Substitutions in an antibody Fv modelled against a DUF2203 protein

The target is a DUF2203 domain-containing protein from an Omnitrophica bacterium.

Target sequence: MNQLKTFTVEEANRLIPKLTEKVTEIQRLQQEILTKEVEIDALELVSAKGREKKPPRELAEEIEVYQECVDRYDSLIDEIYKMGCFLKDAEAGLVDFYAVYQGRVVYFCWKLGEERVGFWHEVGRGYAYREPLLQEGEKESSG

Starting Fv, with each chain numbered sequentially: VH: EVQLVESGGGLVQPGKSLKLSCEASGFTFRLASMHWVRQAPGRGLESVAYIRLGKTDTKYADAVKGRFTVSRDNAKNLLFLQMNILKSEDTAMYYCARIHGFEDYWGQGTMVTVSS VL: DIQMTQSPSSLPASLGDRVTINCQASQDIDLKLNWYQQKPGKAPKLLIYYANPLYDGVPSRFSGSGSGRDSSFTISSLESEDIGSYYCQQSYSPPYTFGPGTKLEIK

Predicted structure:
Amino acid sequence: MNQLKTFTVEEANRLIPKLTEKVTEIQRLQQEILTKEVEIDALELVSAKGREKKPPRELAEEIEVYQECVDRYDSLIDEIYKMGCFLKDAEAGLVDFYAVYQGRVVYFCWKLGEERVGFWHEVGRGYAYREPLLQEGEKESSG
Amino acid sequence: EVQLVESGGGLVQPGKSLKLSCEASGFTFRLASMHWVRQAPGRGLESVAYIRLGKTDTKYADAVKGRFTVSRDNAKNLLFLQMNILKSEDTAMYYCARIHGFEDYWGQGTMVTVSS
Amino acid sequence: DIQMTQSPSSLPASLGDRVTINCQASQDIDLKLNWYQQKPGKAPKLLIYYANPLYDGVPSRFSGSGSGRDSSFTISSLESEDIGSYYCQQSYSPPYTFGPGTKLEIK
């Protein structure tokens, strides 16, 4: 029987520093890609109005930078999936992990900015339905 | 709400041309690589064309190279498939799709019939 | 282009059965494989992406596994609404090619 790769809370928590780095860069790249597209559109318009000679060197260089940003964006998303994590919303920074919790397969749920995995939700539900993890990762305290 | 709406299908004679359109809404189209996928009646799914985010990187199935061109207008959220030198084997339902991990969106399809 | 094969091509099964569909790529595609379900007259619906995670809203009776060139898809207990055609698709290199499909039918 082929089975899902699942995480414990500790396994997921060990990935958070790397996920934080990657998701933060993904968000920066999204913004840079949008900015570059506007710049390229503007350069294309100026080139067309300045007569049809050859594309400005500036335009060709900006297209190359744009393509590099796209490549890095794709590569980072692939790296997250290779870690066994699922980037569910890049803009919100939402990452899910398959887990076994209380005898059932669920998602552990992490959002960029949270220091640890502290939530879960059912497979088939999203972030809005997440619930706190109880007991299994907590140490007992005696007063 | 994500929507992909294909249009431009119809009945055409072999050797003629047809241009398909897809209007996208509910997601950031300009950051999305997009696909055209077709399905001949009673047959399986076949990828036809791919265009990367931006405008500059395209890929095609071998069966359509040199005849089909994918393009996009990011300002209008439109994806296009220009189909030239149509053949009877191009008869299919044509789907516009976003296929990238959990971002999986498909239109209803537009039917192209190439018949002599 | 990466070639995808699928077996079986037709799969008669009874309600409650465990069913398995296999998929093979012509090269190593790592974990970049999708599984789709298609009902007649409808667009395909994604069930599994990146080899094993379930798409949102997909019941847990569906599962996927494998990597490299070989992958499989399993329904642990077949329900009547699971009837339809199933396709694997590589998402490693565009164009993202599909397997030829498996038609799942009630015996």
């Amino acid at each position: 029987m082929n089975q899902l790769k699942t995480f414990t809370v500790e396994e997921a928590n060990r990935l958070i520093p790397k996920l934080t780095e990657k998701v933060t860069e993904i968000q920066r790249l999204q913004q840079e890609i949008l900015t570059k597209e506007v710049e390229i559109d503007a350069l294309e318009l100026v080139s067309a109005k300045g007569r049809e000679k050859k594309p400005p060197r500036e335009l060709a260089e900006e297209i190359e930078v744009y393509q590099e940003c796209v490549d890095r964006y794709d590569s980072l998303i692939d790296e997250i999936y290779k870690m066994g994590c699922f980037l569910k919303d890049a803009e919100a920074g939402l990452v899910d992990f398959y887990a076994v919790y209380q005898g059932r397969v669920v998602y552990f749920c992490w959002k960029l900015g949270e220091e640890r995995v502290g939530f879960w939700h059912e497979v088939g539900r999203g972030y809005a339905y997440r619930e706190p993890l109880l007991q299994e990762g907590e140490k007992e305290s005696s007063g | 709400e994500v929507q992909l709406v294909e249009s431009g299908g119809g009945l055409v004679q072999p050797g003629k041309s047809l241009k398909l359109s897809c209007e996208a809404s509910g997601f950031t189209f300009r950051l999305a690589s997009m696909h055209w996928v077709r399905q001949a009646p009673g047959r399986g799914l076949e990828s036809v064309a791919y265009i990367r985010l931006g405008k500059t990187d395209t890929k095609y199935a071998d069966a359509v190279k040199g005849r089909f061109t994918v393009s996009r207008d990011n300002a209008k959220n439109l994806l296009f498939l220009q189909m030239n030198i149509l053949k009877s084997e191009d008869t299919a339902m044509y789907y516009c799709a976003r296929i990238h991990g959990f971002e999986d969106y498909w239109g209803q399809g537009t039917m192209v019939t190439v018949s002599s | 282009d990466i070639q995808m094969t699928q077996s079986p091509s037709s799969l008669p099964a009874s309600l409650g059965d465990r069913v398995t569909i296999n998929c093979q790529a012509s090269q190593d595609i790592d974990l970049k494989l999708n599984w789709y379900q298609q009902k007649p007259g409808k667009a395909p619906k994604l069930l599994i992406y990146y080899a094993n995670p379930l798409y949102d809203g997909v019941p847990s009776r569906f599962s996927g596994s494998g990597s490299g060139r070989d992958s499989s898809f399993t329904i642990s207990s077949l329900e009547s609404e699971d009837i339809g055609s199933y396709y694997c698709q590589q998402s490693y290199s565009p164009p993202y090619t599909f397997g030829p499909g498996t038609k799942l039918e009630i015996k």

Every structure and binding outcome described here is a computational prediction, not a measurement.

The first candidate carries heavy-chain Gly101Arg in CDR-H3, where the glycine only grazes target Tyr81. Predicted affinity is far lower than for the starting design, which remains the parent sequence. The model cannot place this variant reliably, so there are no new contacts to read. Possibly a long, charged side chain does not fit where glycine does.

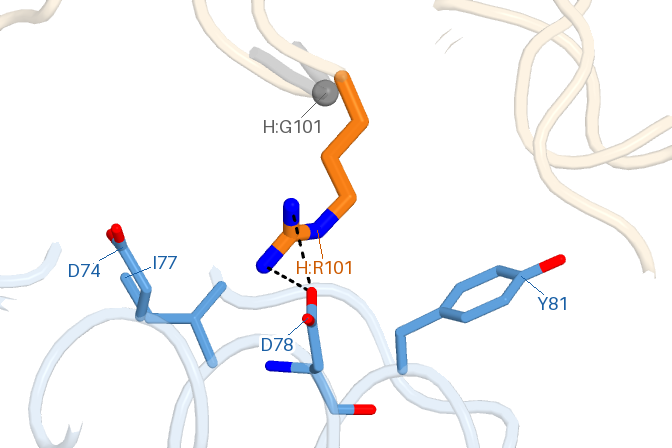
Heavy-chain Gly101Arg near target Asp74, Ile77, Asp78 and Tyr81, with the old side chain gray, the new one orange and target residues blue. Each close-up shows one of several predicted models, with close polar atoms joined by dashes; only those that persist from model to model count as bonds in the text.

The next candidate combines heavy-chain Arg52Met and Leu53Tyr with light-chain Tyr50His. Arg52 forms salt bridges with target Asp71 and Asp74 and rests against Val70, Leu53 touches target Ile33 and Val70, and Tyr50 lies against target Tyr81. Together they give much lower predicted affinity and are dropped. No dependable binding mode emerges. Methionine cannot form the salt bridges, but the blame cannot be assigned to any one substitution.

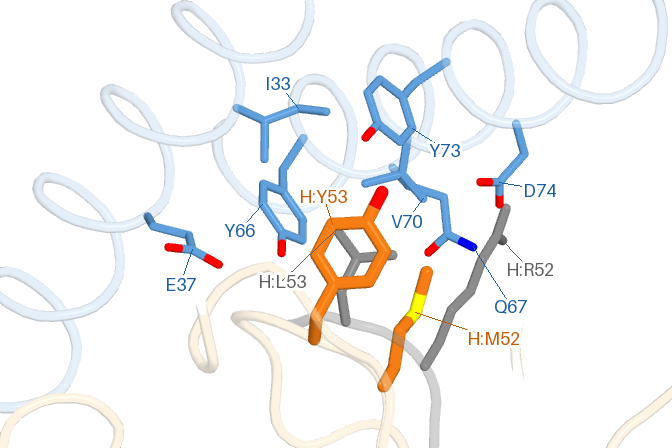
Heavy-chain Arg52Met and Leu53Tyr near target Ile33, Glu37, Tyr66, Val70, Tyr73 and Asp74.

Heavy-chain Leu53Thr changes only the CDR-H2 leucine that meets target Ile33 and Val70. Predicted affinity is about the same, so the parent sequence stays. Threonine keeps Val70 but not Ile33. Heavy-chain Arg52 also loses its Val70 contact, and heavy-chain Gly54 its backbone hydrogen bond to target Tyr66. Apparently these contacts can be spared.

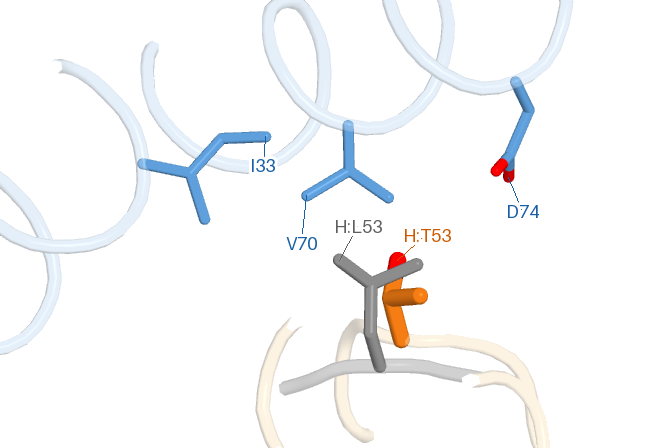
Heavy-chain Leu53Thr with target Ile33, Val70 and Asp74.

In CDR-H1, heavy-chain Arg30Met replaces an arginine that leans on target Leu34 and Glu37 and pairs with the glutamate's charge. Predicted affinity hardly moves, and the substitution is not kept. Methionine sits against target Ile33 and Leu34, so hydrophobic contact may offset the lost salt bridge.

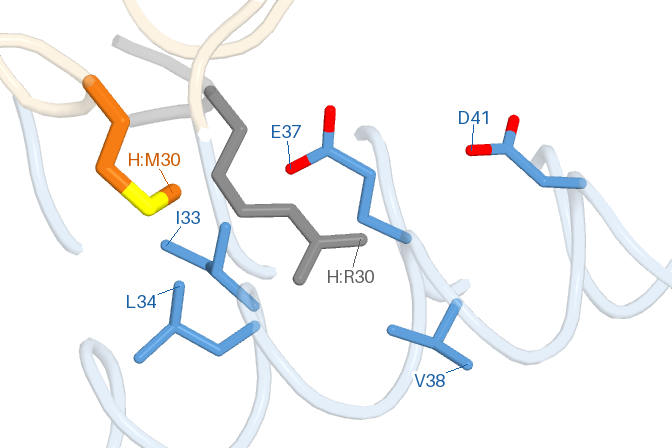
Heavy-chain Arg30Met beside target Ile33, Leu34, Glu37, Val38 and Asp41.

Another candidate has heavy-chain Lys55Val and Phe102Ile plus light-chain Tyr50Leu. Lys55 makes a salt bridge with target Asp41, Phe102 covers target Leu87, Lys88 and Asp89, and Tyr50 meets target Tyr81. The parent sequence stands, as predicted affinity is far lower. The docking is too uncertain to interpret. A charge and two aromatic rings go at once, and any of those losses could matter.

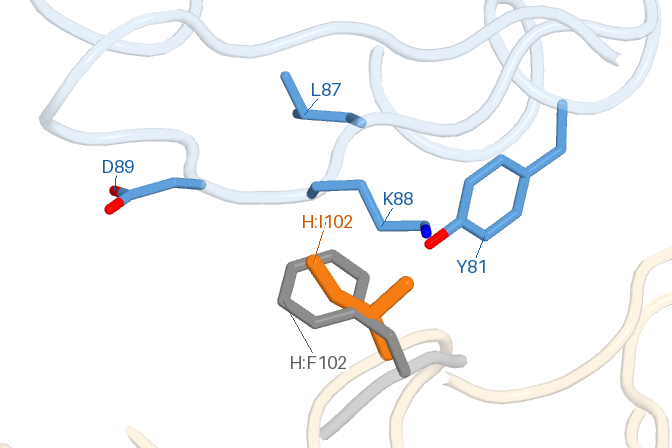
Heavy-chain Phe102Ile, with the variant laid onto the earlier pose, near target Tyr81, Leu87, Lys88 and Asp89.

Light-chain Pro53Leu alters a CDR-L2 residue resting on target Phe86. Predicted affinity is essentially unchanged, and proline stays. Leucine reaches target Tyr98 as well as Phe86, and other residues gain contacts with target Ile77, Tyr81 and Lys82. However, light-chain Leu54 loses its hydrogen bond to target Tyr107 and its contact with Val123, and heavy-chain Arg30 packs less against target Glu37. The gains and losses plausibly cancel.

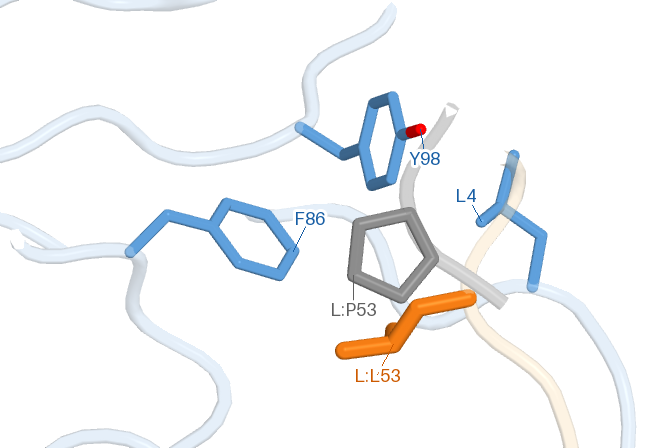
Light-chain Pro53Leu among target Leu4, Phe86 and Tyr98.

Heavy-chain Leu53Ile comes next, together with light-chain Tyr49Phe and Pro53Ala. The old residues touch target Ile33 and Val70, Tyr81, and Phe86, respectively. Predicted affinity is higher, and all three enter the parent sequence. Ile53 sits against target Val70 and Tyr73, and its backbone hydrogen-bonds to Tyr66. Phe49 only brushes Tyr81, Ala53 keeps Phe86, and heavy-chain Phe102 loses target Leu87. Branched isoleucine may suit that hydrophobic helix surface, but no substitution is isolated here, so the credit belongs to the set.

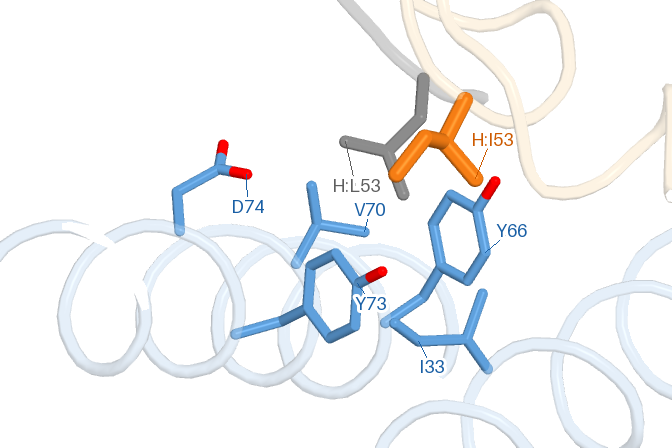
Heavy-chain Leu53Ile with target Ile33, Tyr66, Val70, Tyr73 and Asp74.

Heavy-chain Arg52Glu reverses the charge of the residue that bridges target Asp71 and Asp74 and touches Val70. This candidate has lower predicted affinity and is set aside. The glutamate lies close to both aspartates, probably turning attraction into repulsion.

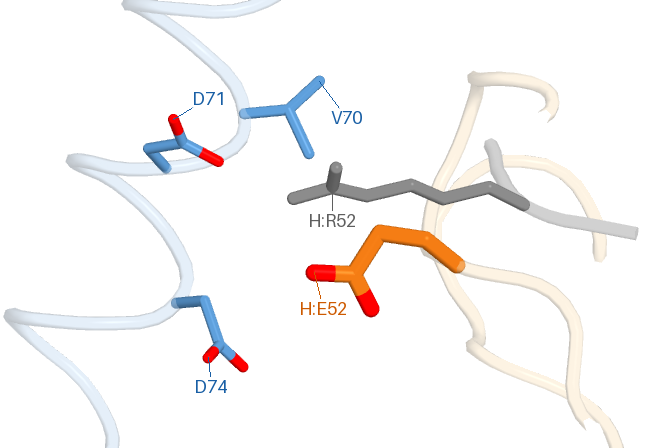
Heavy-chain Arg52Glu facing target Val70, Asp71 and Asp74.

Heavy-chain Phe102Tyr adds a hydroxyl to a ring that now contacts target Phe86 and Lys88. With predicted affinity roughly level, phenylalanine is retained. Tyrosine lies against target Leu87 and Lys88 and hydrogen-bonds to the Leu87 backbone. Light-chain Tyr50 gains a hydrogen bond to target Asp78, while light-chain Asn52 loses target Leu4. The new bonds may only repay the cost of taking polar groups out of water.

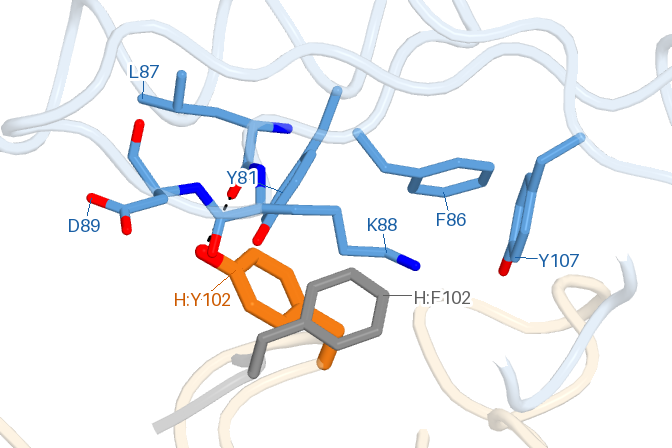
Heavy-chain Phe102Tyr near target Tyr81, Phe86, Leu87, Lys88, Asp89 and Tyr107.

In CDR-L1, light-chain Lys32Asn replaces the salt-bridge partner of target Asp78. Predicted affinity is lower, leaving the parent sequence as it is. The short, polar asparagine makes no lasting target contact. Although heavy-chain Phe102 regains target Leu87, the likely problem is that nothing at position 32 replaces the bridge.

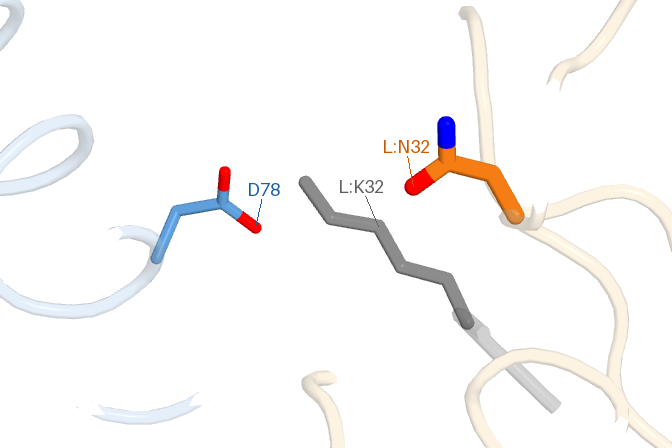
Light-chain Lys32Asn and target Asp78.

Light-chain Lys32Phe exchanges that same partner of target Asp78 for an aromatic ring. Here predicted affinity is higher, and the candidate becomes the parent sequence. The ring settles against target Tyr81 and Lys82, light-chain Tyr50 picks up target Gly84 and Phe86, and heavy-chain Phe102 recovers target Leu87. Heavy-chain Arg52 loses target Val70, and heavy-chain Asn74 its hydrogen bond to target Glu37. Unlike asparagine, phenylalanine seems to replace the salt bridge with something more valuable: buried nonpolar surface.

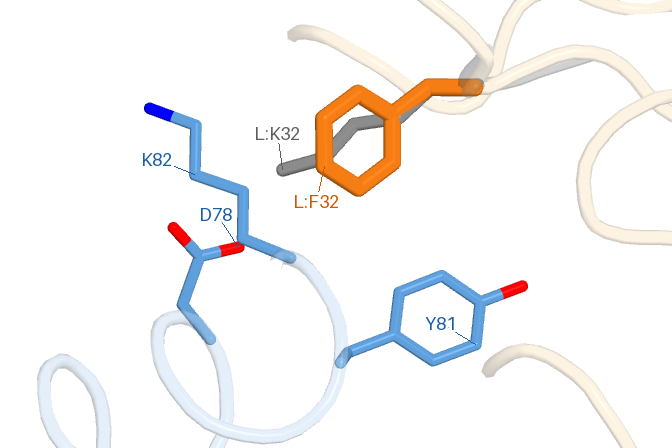
Light-chain Lys32Phe with target Asp78, Tyr81 and Lys82, the parent binder laid onto the candidate's pose.

Light-chain Phe32Leu puts a smaller hydrophobe in place of the ring on target Tyr81 and Lys82. The result is higher predicted affinity, so leucine is carried forward. It touches only Tyr81. The contacts do not explain the gain, though they suggest this position needs no ring.

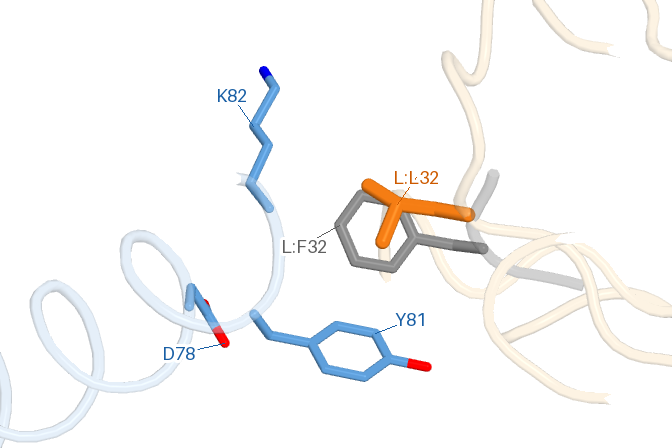
Light-chain Phe32Leu beside target Asp78, Tyr81 and Lys82.

Light-chain Phe49Ala trims a framework residue that by now lies against target Tyr81 and Phe86. Predicted affinity is much lower, and Phe49 stays. Alanine makes no stable contact, and the binder shifts on the target. Light-chain Tyr50 loses its hydrogen bond to the target Lys82 backbone, and heavy-chain Arg52 and Phe102 lose packing on target Asp74 and Leu87. Hydrogen bonds appear from heavy-chain Thr28 and Gly54 to target Glu91 and Tyr66, but evidently do not compensate. The ring probably helps hold the whole interface in position.

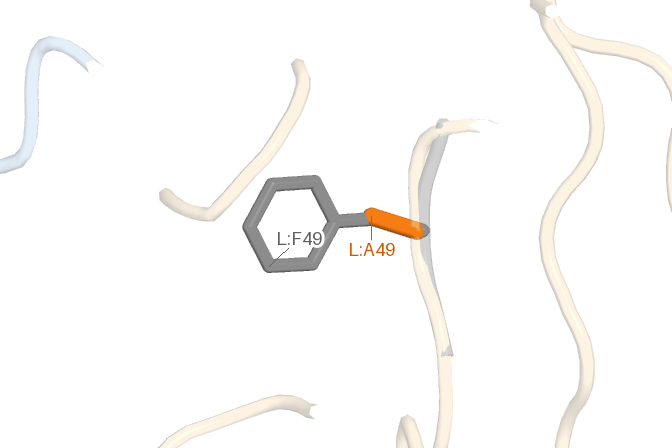
Light-chain Phe49Ala, with the parent binder laid onto the candidate's pose.

Heavy-chain Phe102Leu changes the residue spanning target Phe86, Leu87 and Lys88. This gives far lower predicted affinity and is not adopted. Leucine keeps Phe86 and Lys88 but misses Leu87. Light-chain Asp56 gains a salt bridge with target Lys88, while light-chain Tyr50 loses its hydrogen bond to the target Gly84 backbone and light-chain Asn52 its packing on target Lys5. Since tyrosine is tolerated here and the isoleucine-containing candidate fares poorly, this stretch of strand likely needs a broad, flat ring.

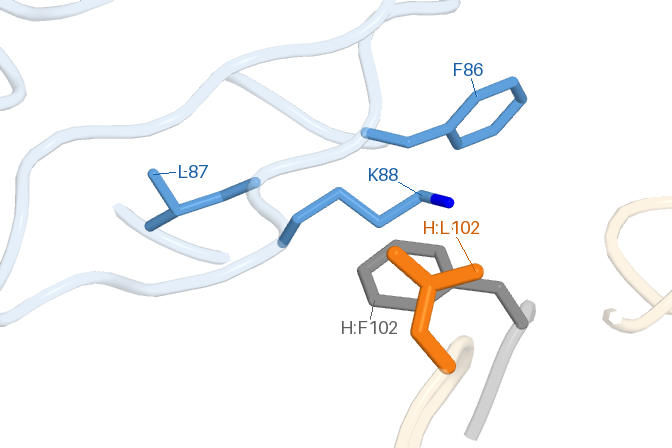
Heavy-chain Phe102Leu against target Phe86, Leu87 and Lys88.

The best design overall carries heavy-chain Leu53Ile and light-chain Lys32Leu, Tyr49Phe and Pro53Ala. Its predicted affinity is far higher than at the start, and its interface is modelled with confidence.

Final Fv: VH: EVQLVESGGGLVQPGKSLKLSCEASGFTFRLASMHWVRQAPGRGLESVAYIRIGKTDTKYADAVKGRFTVSRDNAKNLLFLQMNILKSEDTAMYYCARIHGFEDYWGQGTMVTVSS VL: DIQMTQSPSSLPASLGDRVTINCQASQDIDLLLNWYQQKPGKAPKLLIFYANALYDGVPSRFSGSGSGRDSSFTISSLESEDIGSYYCQQSYSPPYTFGPGTKLEIK

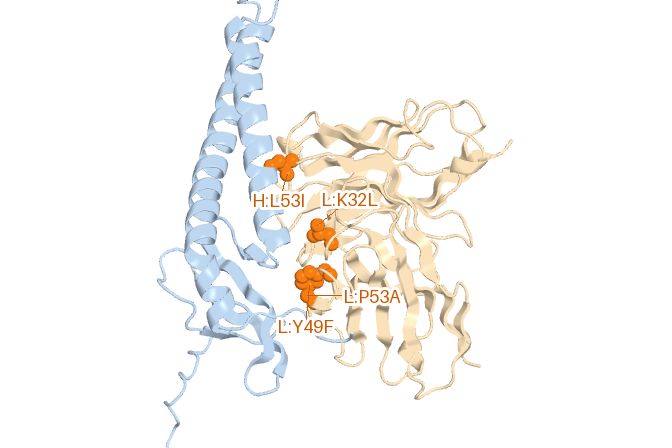
The whole final complex, with the target pale blue, the binder pale orange and side chains that differ from the start as orange spheres.

For this target, the predictions favor nonpolar coverage of Tyr81 and the strand from Phe86 to Lys88. That means aromatic rings at heavy-chain 102 and light-chain 49, and a hydrophobe at light-chain 32, where leucine does best. Light-chain Tyr50 joins this cluster and hydrogen-bonds to the backbone of target Lys82 and Gly84, although it is never varied alone. Along the target helix, the predictions favor arginine at heavy-chain 52 opposite Asp71 and Asp74, with isoleucine at heavy-chain 53 against Val70 and Tyr73 as part of the retained set. Heavy-chain 30 and both position 53s tolerate some variety. The predictions argue against arginine at heavy-chain 101, an acid at heavy-chain 52, a short polar residue at light-chain 32, and removing the ring from heavy-chain 102 or light-chain 49.